# Designing a minibinder against an IS200/IS605 family transposase

Target, an IS200/IS605 family transposase: TMFYNIKLSILFCVNNLVGAIKADLETFIREIADKMEAKIESLEIQPDHIHLLVSAPPRYSPANLINAFKGATSKRLRNKYPYLKSLPSMWTKTYYVGTAGNVSAEVIKRYIEECQG

Starting minibinder: MIKRKSREFVVKPKNQKQIDEIINSVMELYREYRDKYGANIYWFISDKTVRVIVEADEELIEEFFKKIKKATRKILRQ

Here is the predicted structure of the unmutated complex.
């Protein structure tokens, strides 16, 4: 099966991806990827966002992957950490998609902070 | 002595289907450039707005930017 590499970034609505939630999120992401027959080549979890380098089957678009990760992690985290259910959404509506290669976290962070204009 | 440059533009696709088409179509065009030129494309999606950022070596950025912009606009005309 042919695969393609893609960088994805999604933003968590609270600045709280630390400790137990961080560990659970990593586990959940790897399980979701396995179910989609995708491979996580790199996973970086920051308190307010994550970066993934994913090798995925071509049948899944970047949006398909984003929606799968956001949807499934939101459900599982809110189930395990009920206080997250008080949020209107766990992940923001925004997401970042990039081609493989060196990705500047600084560039992504800048656009997250500046994208109100 | 090779400097990296970035350029960007913003588009407002009608719906998620157009967003997916933009990313998918441009990813295929990108294959011509990734290994030869070290070029990168990023899409920042916020609701119905897509910010397209291209990054490449200074000597290549203008040609690369024109190609990506043309391909994106073609999708939006459909």
């Amino acid at each position: 099966t042919m695969f393609y590499n893609i960088k994805l970034s999604i933003l968590f609505c609270v600045n709280n991806l630390v400790g137990a939630i961080k560990a659970d999120l990593e586990t959940f992401i790897r399980e979701i990827a396995d179910k989609m027959e995708a491979k996580i080549e790199s996973l970086e979890i920051q308190p307010d966002h994550i970066h993934l380098l994913v090798s995925a089957p071509p049948r899944y678009s970047p949006a398909n992957l984003i929606n799968a990760f956001k949807g499934a992690t939101s459900k599982r985290l809110r189930n395990k950490y009920p206080y997250l259910k008080s949020l209107p959404s766990m992940w923001t509506k925004t997401y970042y998609v990039g081609t493989a290669g060196n990705v500047s976290a600084e560039v992504i962070k800048r656009y997250i902070e500046e994208c109100q204009g | 002595m090779i400097k990296r440059k970035s350029r960007e533009f913003v588009v407002k696709p009608k719906n998620q289907k157009q967003i997916d088409e933009i990313i998918n179509s441009v990813m295929e065009l990108y294959r011509e450039y990734r290994d030869k030129y070290g070029a990168n494309i990023y899409w920042f999606i916020s609701d119905k707005t897509v910010r397209v950022i291209v990054e490449a070596d200074e000597e290549l950025i203008e040609e690369f930017f024109k190609k990506i912009k043309k391909a994106t606009r073609k999708i939006l005309r459909q």

All structures and binding effects described here are computed, not observed in experiments.

## 1. Q16D/E21D/W43I

In the binder's first helix, Gln16 hydrogen-bonds to target Tyr95 and Glu21 makes no lasting contact. On its second strand, Trp43 pairs backbones with target Val97 and rests against it. What does Q16D/E21D/W43I do?

The candidate is expected to be a stronger binder and becomes the current lead. Ile43 keeps the Val97 contacts, while neither aspartate engages the target. Binder Ile23, Asn24 and Met27 gain contacts with target Tyr95, Ala63 and Pro62, respectively, though some contacts with target Tyr111 and Cys115 disappear. A smaller residue 43 may let the helix settle closer, but no change is tested alone.

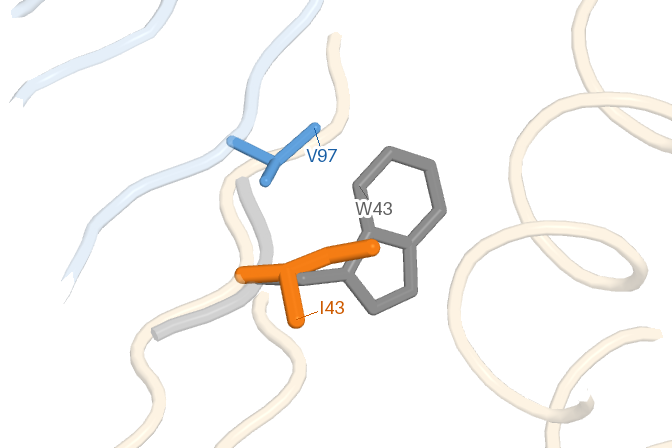
W43I beside target Val97, with the old side chain gray, the new one orange and target residues blue. Only one of the repeated predictions is pictured each time, with dashes for its possible hydrogen bonds; the description keeps to bonds found in a majority of the models.

## 2. N40E

Binder Asn40, on the second strand, grazes target Thr99, Ala100 and Asn102. How does N40E fare?

Predicted binding is essentially unchanged, so the current lead stays. Glu40 hydrogen-bonds to Thr99, but that bond may only replace one with water.

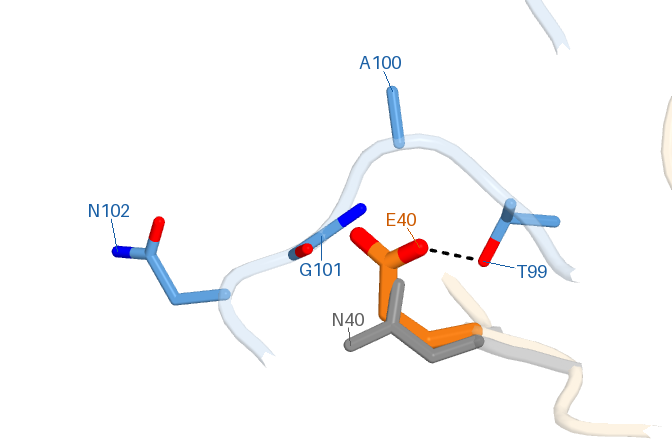
N40E with target Thr99, Ala100, Gly101 and Asn102.

## 3. D47Y

Asp47, in a binder loop, brushes target Lys93. What follows from D47Y?

Predicted binding is sharply reduced. Tyr47 also only brushes Lys93, so contacts do not explain the drop. Aspartate may supply a useful charge near the lysine or support the loop's shape.

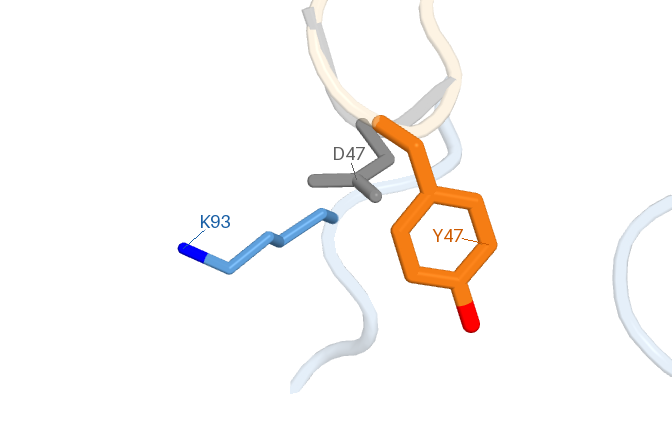
D47Y near target Lys93.

## 4. I41L

Binder Ile41, on the second strand, hydrogen-bonds through its backbone to target Thr99 and nestles against it. Does I41L matter?

This candidate is expected to be a much weaker binder. Leu41 keeps the backbone pairing but loses other hydrogen bonding and the close fit with Thr99, which binder Met27 also leaves. Isoleucine's particular shape probably suits this spot.

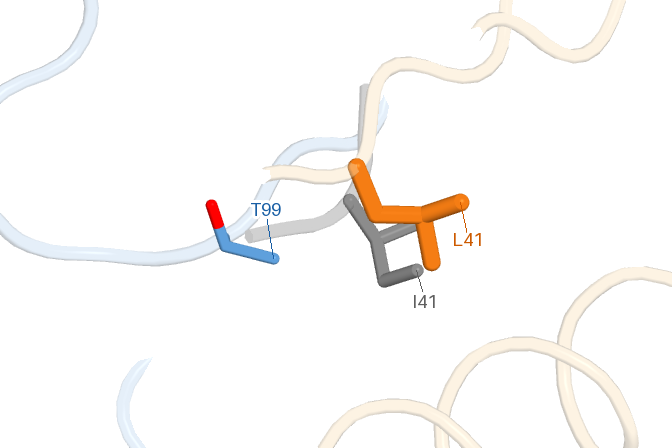
I41L beside target Thr99.

## 5. D47F

The current lead still has Asp47 lightly touching target Lys93. What happens with D47F?

Predicted binding is reduced, though less than with tyrosine. Phe47 lies against Lys93, but the added contact apparently cannot replace aspartate's charge or loop preference.

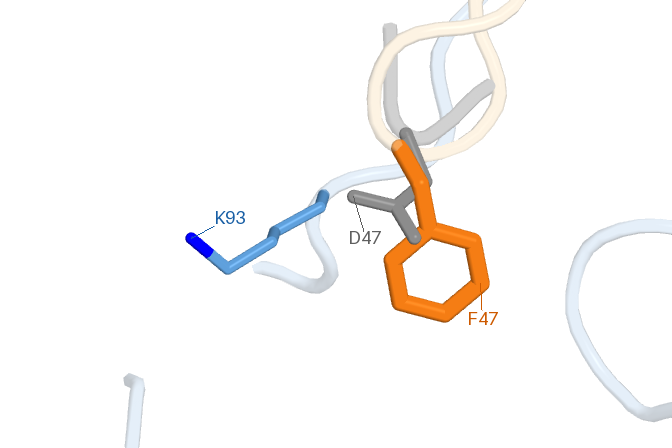
D47F near target Lys93.

## 6. I23S/N24A/D47N

In the binder's first helix, Ile23 contacts target Tyr95 and Val97, while Asn24 hydrogen-bonds to target Ser61 and the Ala63 backbone. Loop residue Asp47 skims target Lys93. How does I23S/N24A/D47N compare?

A far weaker binder is expected, and the candidate cannot be placed reliably on the target. It gives up a hydrophobic anchor, a hydrogen-bonding side chain and a charge together, so the cause is unresolved.

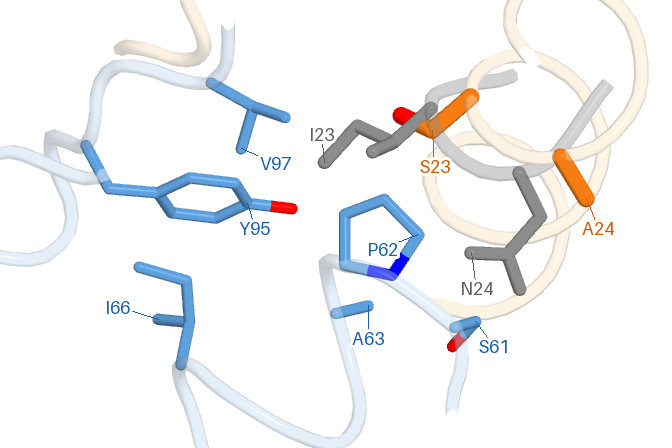
I23S and N24A with target Ser61, Pro62, Ala63, Ile66, Tyr95 and Val97.

## 7. M27R/Y30W/I45V

Binder helix residues Met27 and Tyr30 lean on target Thr99, with Met27 also reaching target Pro62. On the second strand, Ile45 pairs with and rests on target Tyr95. What is the effect of M27R/Y30W/I45V?

Predicted binding is greatly reduced. Trp30 and Val45 keep their partners, but Arg27 turns to target Ile6 and the Asn5 backbone, and binder Asn24 loses its bond to target Ala63. Putting a charge in methionine's largely nonpolar setting is a plausible cause, though it is not isolated.

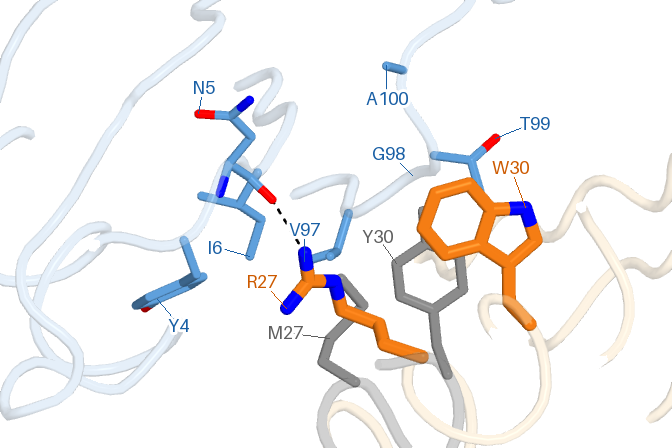
M27R and Y30W with nearby target residues, including Tyr4, Asn5, Ile6 and Thr99.

## 8. D47L

What does D47L do in the binder loop, where Asp47 just reaches target Lys93?

The candidate is expected to be a much weaker binder. Leu47 makes the same faint contact. With tyrosine and phenylalanine also costly, the likely explanation is loss of aspartate's charge or compact, polar shape.

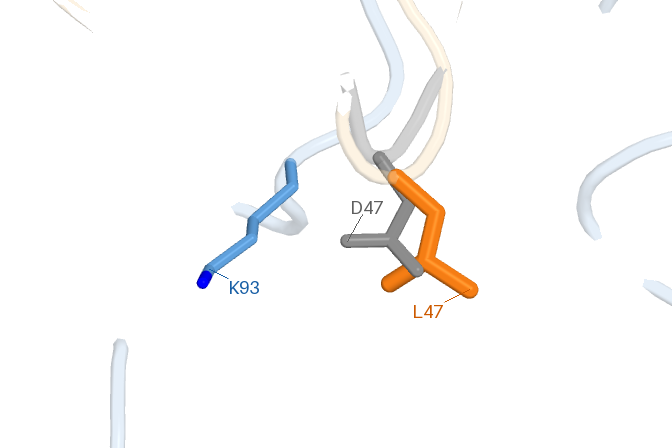
D47L near target Lys93.

## 9. I45V

Binder Ile45 meets target Tyr95 through both backbone and side chain. What does I45V do alone?

It leaves predicted binding about the same and is not kept. Val45 preserves both interactions, suggesting that isoleucine's extra carbon is dispensable and that candidate 7 suffers mainly from its other changes.

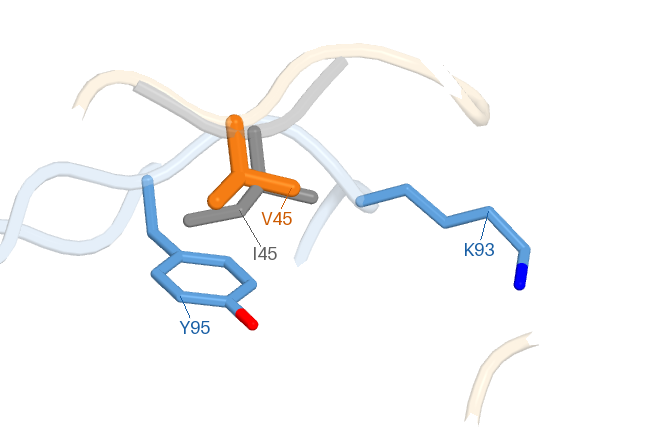
I45V with target Lys93 and Tyr95.

## 10. N24D

Asn24, in the binder's first helix, hydrogen-bonds to target Ser61 and the Ala63 backbone. How does N24D fare?

Predicted binding is improved, and this candidate becomes the current lead. Asp24 keeps those bonds and fits closely against both residues. Ala63 lies at the start of a target helix, where exposed backbone NH groups typically welcome a negative charge, which may explain the gain.

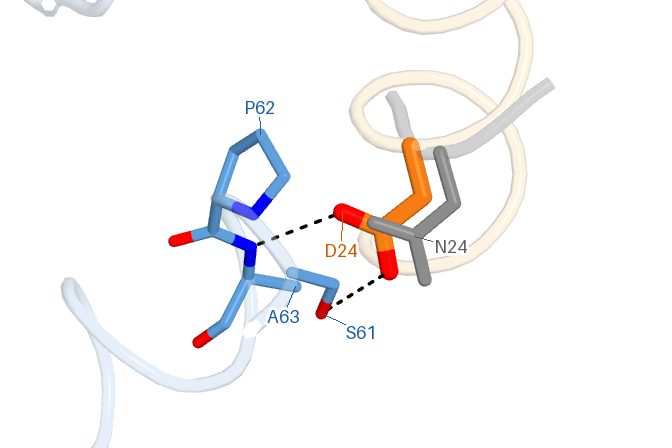
N24D with target Ser61, Pro62 and Ala63.

## 11. K67E

Lys67, in the binder's second helix, has no persistent target contact. Does K67E make a difference?

Predicted binding is effectively unchanged, and Lys67 stays. Glu67 also makes no lasting contact, probably lying too far away for the charge reversal to matter.

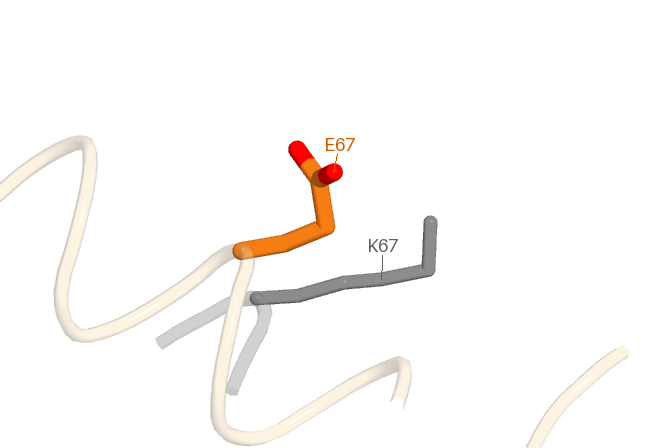
K67E, with no target residue close enough to draw.

## 12. D24W

Binder Asp24 sits against target Ser61 and Ala63, hydrogen-bonding to both. What follows from D24W?

A much weaker binder is expected. Trp24 contacts target Tyr4, Ser61 and Pro62 but forfeits the hydrogen bonds. Binder Asp20 also loses target Ala63 and Asn67, and binder Met27 leaves Pro62. The bulky ring probably disturbs a site suited to a small hydrogen-bond acceptor.

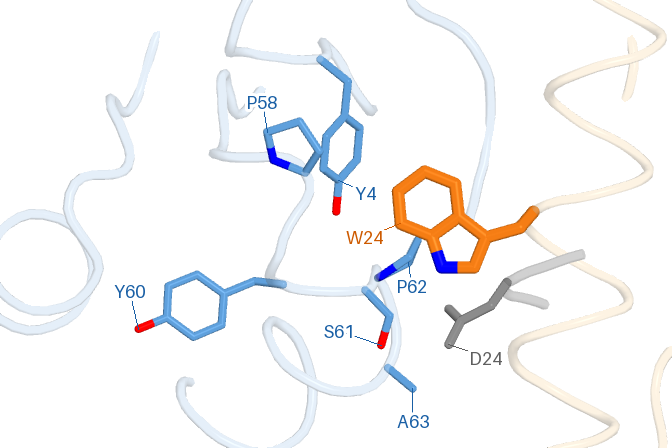
D24W with nearby target residues, including Tyr4, Ser61, Pro62 and Ala63.

## 13. I41L/I45V/R51T

Binder Ile41 and Ile45 pair with and lie against target Thr99 and Tyr95, respectively. Arg51, on the third strand, grazes target Glu114. How does I41L/I45V/R51T compare?

Predicted binding is reduced. Val45 keeps its contacts and Thr51 has no steady partner. Leu41 retains its hydrogen bonds, but both it and binder Met27 lose their fit against Thr99. Given candidates 4 and 9, I41L is the likeliest cause, although R51T may play a part.

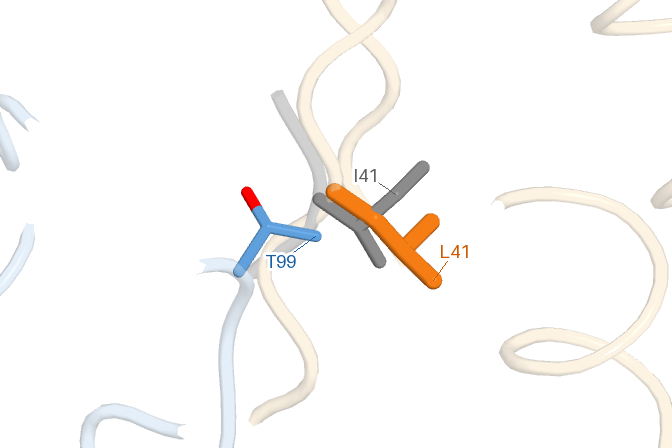
I41L beside target Thr99.

## 14. I19M/Y42W/F44T

Binder helix residue Ile19 brushes target Tyr95. On the second strand, Tyr42 and Phe44 contact target Tyr96, and Phe44 also meets target Tyr111. What does I19M/Y42W/F44T do?

The candidate is expected to be a far weaker binder, and its position on the target is uncertain. Removing the Phe44 ring could break up an aromatic cluster, but crowding by Trp42 or an effect of Met19 cannot be excluded.

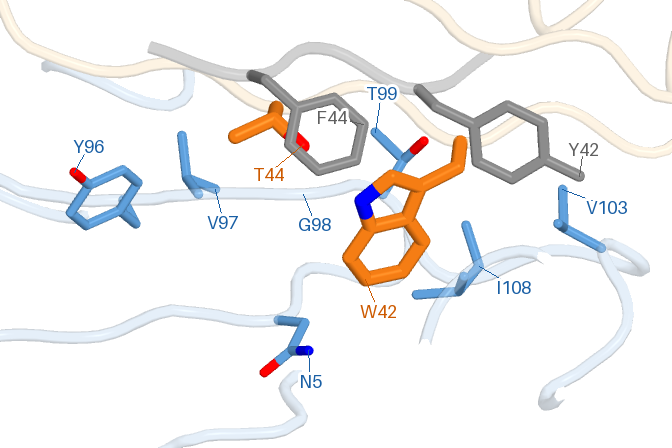
Y42W and F44T with nearby target residues, including Tyr96, Val97, Val103 and Ile108.

## 15. D24Y/R31F/R51D

In the binder's first helix, Asp24 hydrogen-bonds to target Ser61 and Ala63, and Arg31 lies along target Ile6. Strand residue Arg51 skims target Glu114. What happens with D24Y/R31F/R51D?

Predicted binding is greatly reduced. Asp51 forms a salt bridge with target Arg110 and Phe31 contacts target Tyr4, but Tyr24 merely rests on Ser61. The lost hydrogen bonds echo D24W and may account for much of the drop, though the changes are not separated.

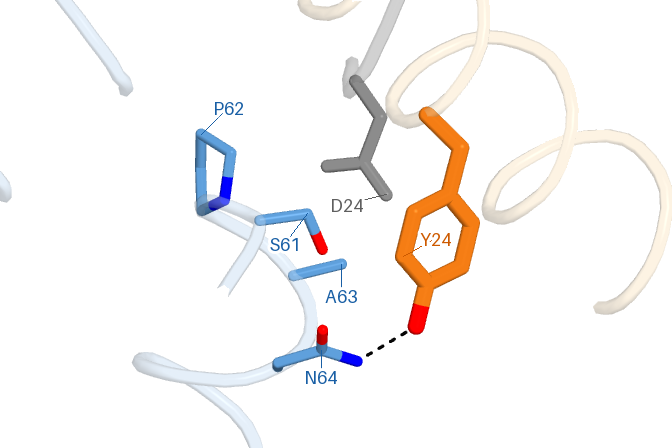
D24Y with target Ser61, Pro62, Ala63 and Asn64.

## 16. E8S/I41V/I53V

Glu8 and Ile53, on the binder's first and third strands, have no lasting target contacts in the current lead, while Ile41 bonds to and rests on target Thr99. How does E8S/I41V/I53V fare?

This candidate is expected to be a weaker binder, despite new backbone pairing between binder Asp47 and target Lys93. Ser8 and Val53 do not engage the target. Val41 keeps the hydrogen bonds but, like leucine, loses the close fit with Thr99. That may contribute, as may looser packing within the binder.

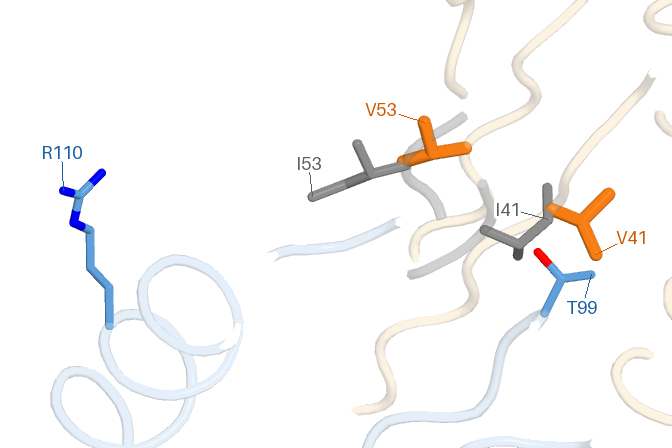
I41V and I53V with target Thr99 and Arg110.

## 17. N40E/Y42H/K70R

On the binder's second strand, Asn40 grazes target Thr99 and Tyr42 contacts target Tyr96. Lys70, in the second helix, has no steady partner. What is the effect of N40E/Y42H/K70R?

Predicted binding is roughly unchanged, so the current lead stands. Glu40 hydrogen-bonds to Thr99 and the target Gly101 backbone, His42 bonds to Tyr96 and touches target Val103, and Arg70 remains unengaged. The cost of shedding water may offset these new polar contacts.

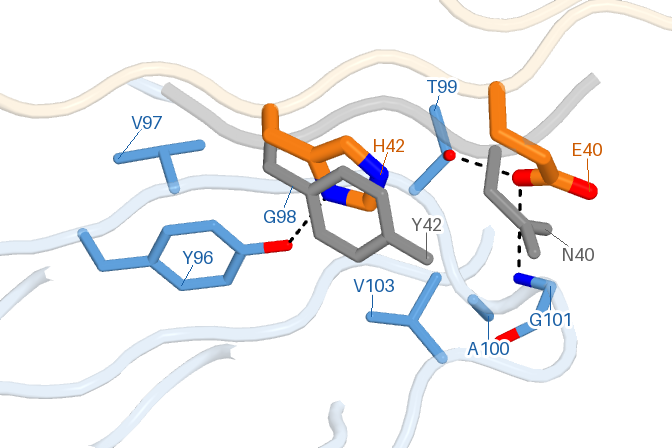
Y42H and N40E with nearby target residues, including Tyr96, Thr99, Gly101 and Val103.

## 18. I43P

Binder Ile43, midway along the second strand, pairs backbones with target Val97 and leans against it. What does I43P do?

Predicted binding is sharply reduced, and no dependable bound arrangement emerges. Proline lacks a backbone NH and fits poorly within strands, so it probably breaks the pairing that tryptophan and isoleucine both support.

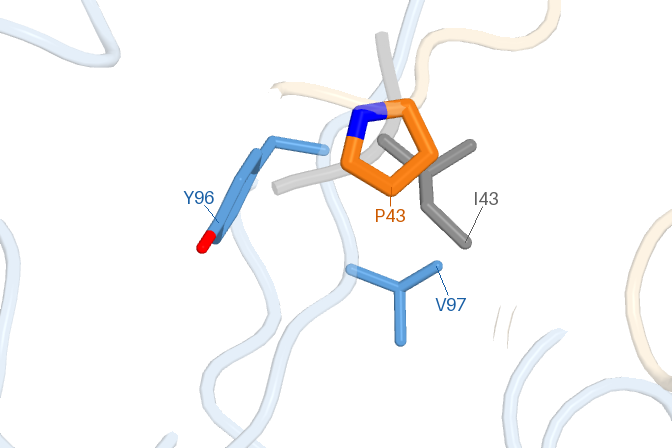
I43P with target Tyr96 and Val97.

## 19. Y42F/I45M/R51Y

On the binder's strands, Tyr42 contacts target Tyr96, Ile45 pairs with and rests on target Tyr95, and Arg51 brushes target Glu114. How does Y42F/I45M/R51Y compare?

A much weaker binder is expected. Phe42 keeps Tyr96 and adds target Val103, Met45 retains Tyr95, and Tyr51 finds no lasting partner. Elsewhere, binder Asp24 and Ile41 fit less closely against target Ser61 and Thr99. These modest shifts do not clearly explain the drop, though methionine may support the strand less well than isoleucine or valine.

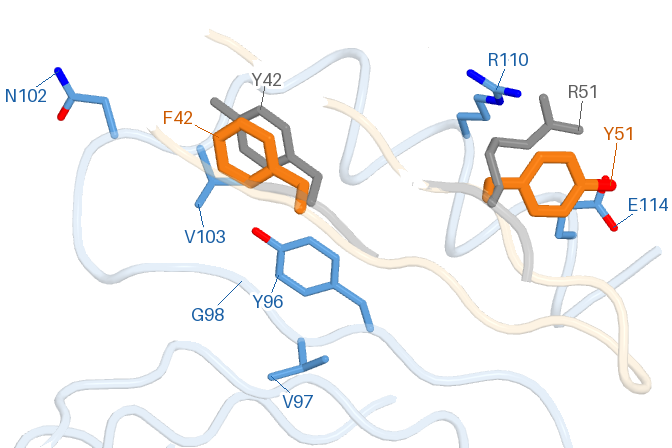
Y42F and R51Y with nearby target residues, including Tyr96, Val103, Arg110 and Glu114.

## What this target wants from a binder

The best design is candidate 10, carrying Q16D/E21D/N24D/W43I. It is expected to be a far stronger binder than the starting design, and its interface is modelled with confidence.

Final sequence: MIKRKSREFVVKPKNDKQIDDIIDSVMELYREYRDKYGANIYIFISDKTVRVIVEADEELIEEFFKKIKKATRKILRQ

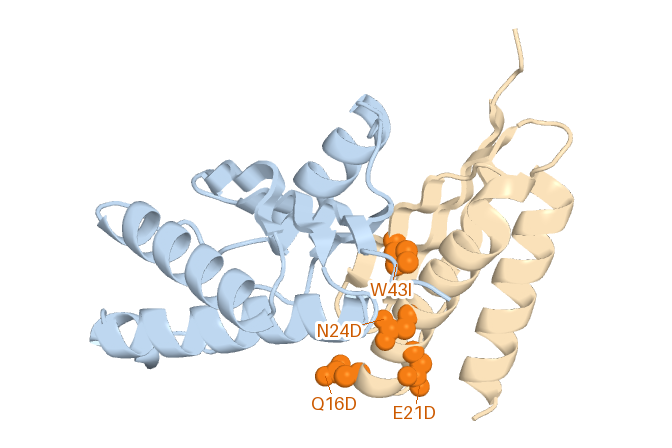
The final complex, with the target pale blue, the binder pale orange and side chains that differ from the start as orange spheres.

The predictions favor a binder strand whose residues 41, 43 and 45 pair with target Thr99, Val97 and Tyr95. Isoleucine suits all three positions, and valine is tolerated at 45. Between them, aromatic Tyr42 and Phe44 cover target Tyr96, with Phe44 also reaching target Tyr111.

On the binder's first helix, the favored design sets Ile23, Met27 and Tyr30 against a patch formed by target Pro62, Tyr95, Val97 and Thr99. Position 24 prefers a small hydrogen-bond acceptor facing target Ser61 and Ala63, with aspartate the best tested. Nearby, binder Asp20 bonds to target Asn67, and binder Arg31 rests on target Ile6.

The predictions argue against proline at binder position 43, leucine at 41, bulky rings at 24 and hydrophobic replacements for Asp47, despite its slight contact. Extra hydrogen bonds from positions 40 and 42 bring no clear predicted gain.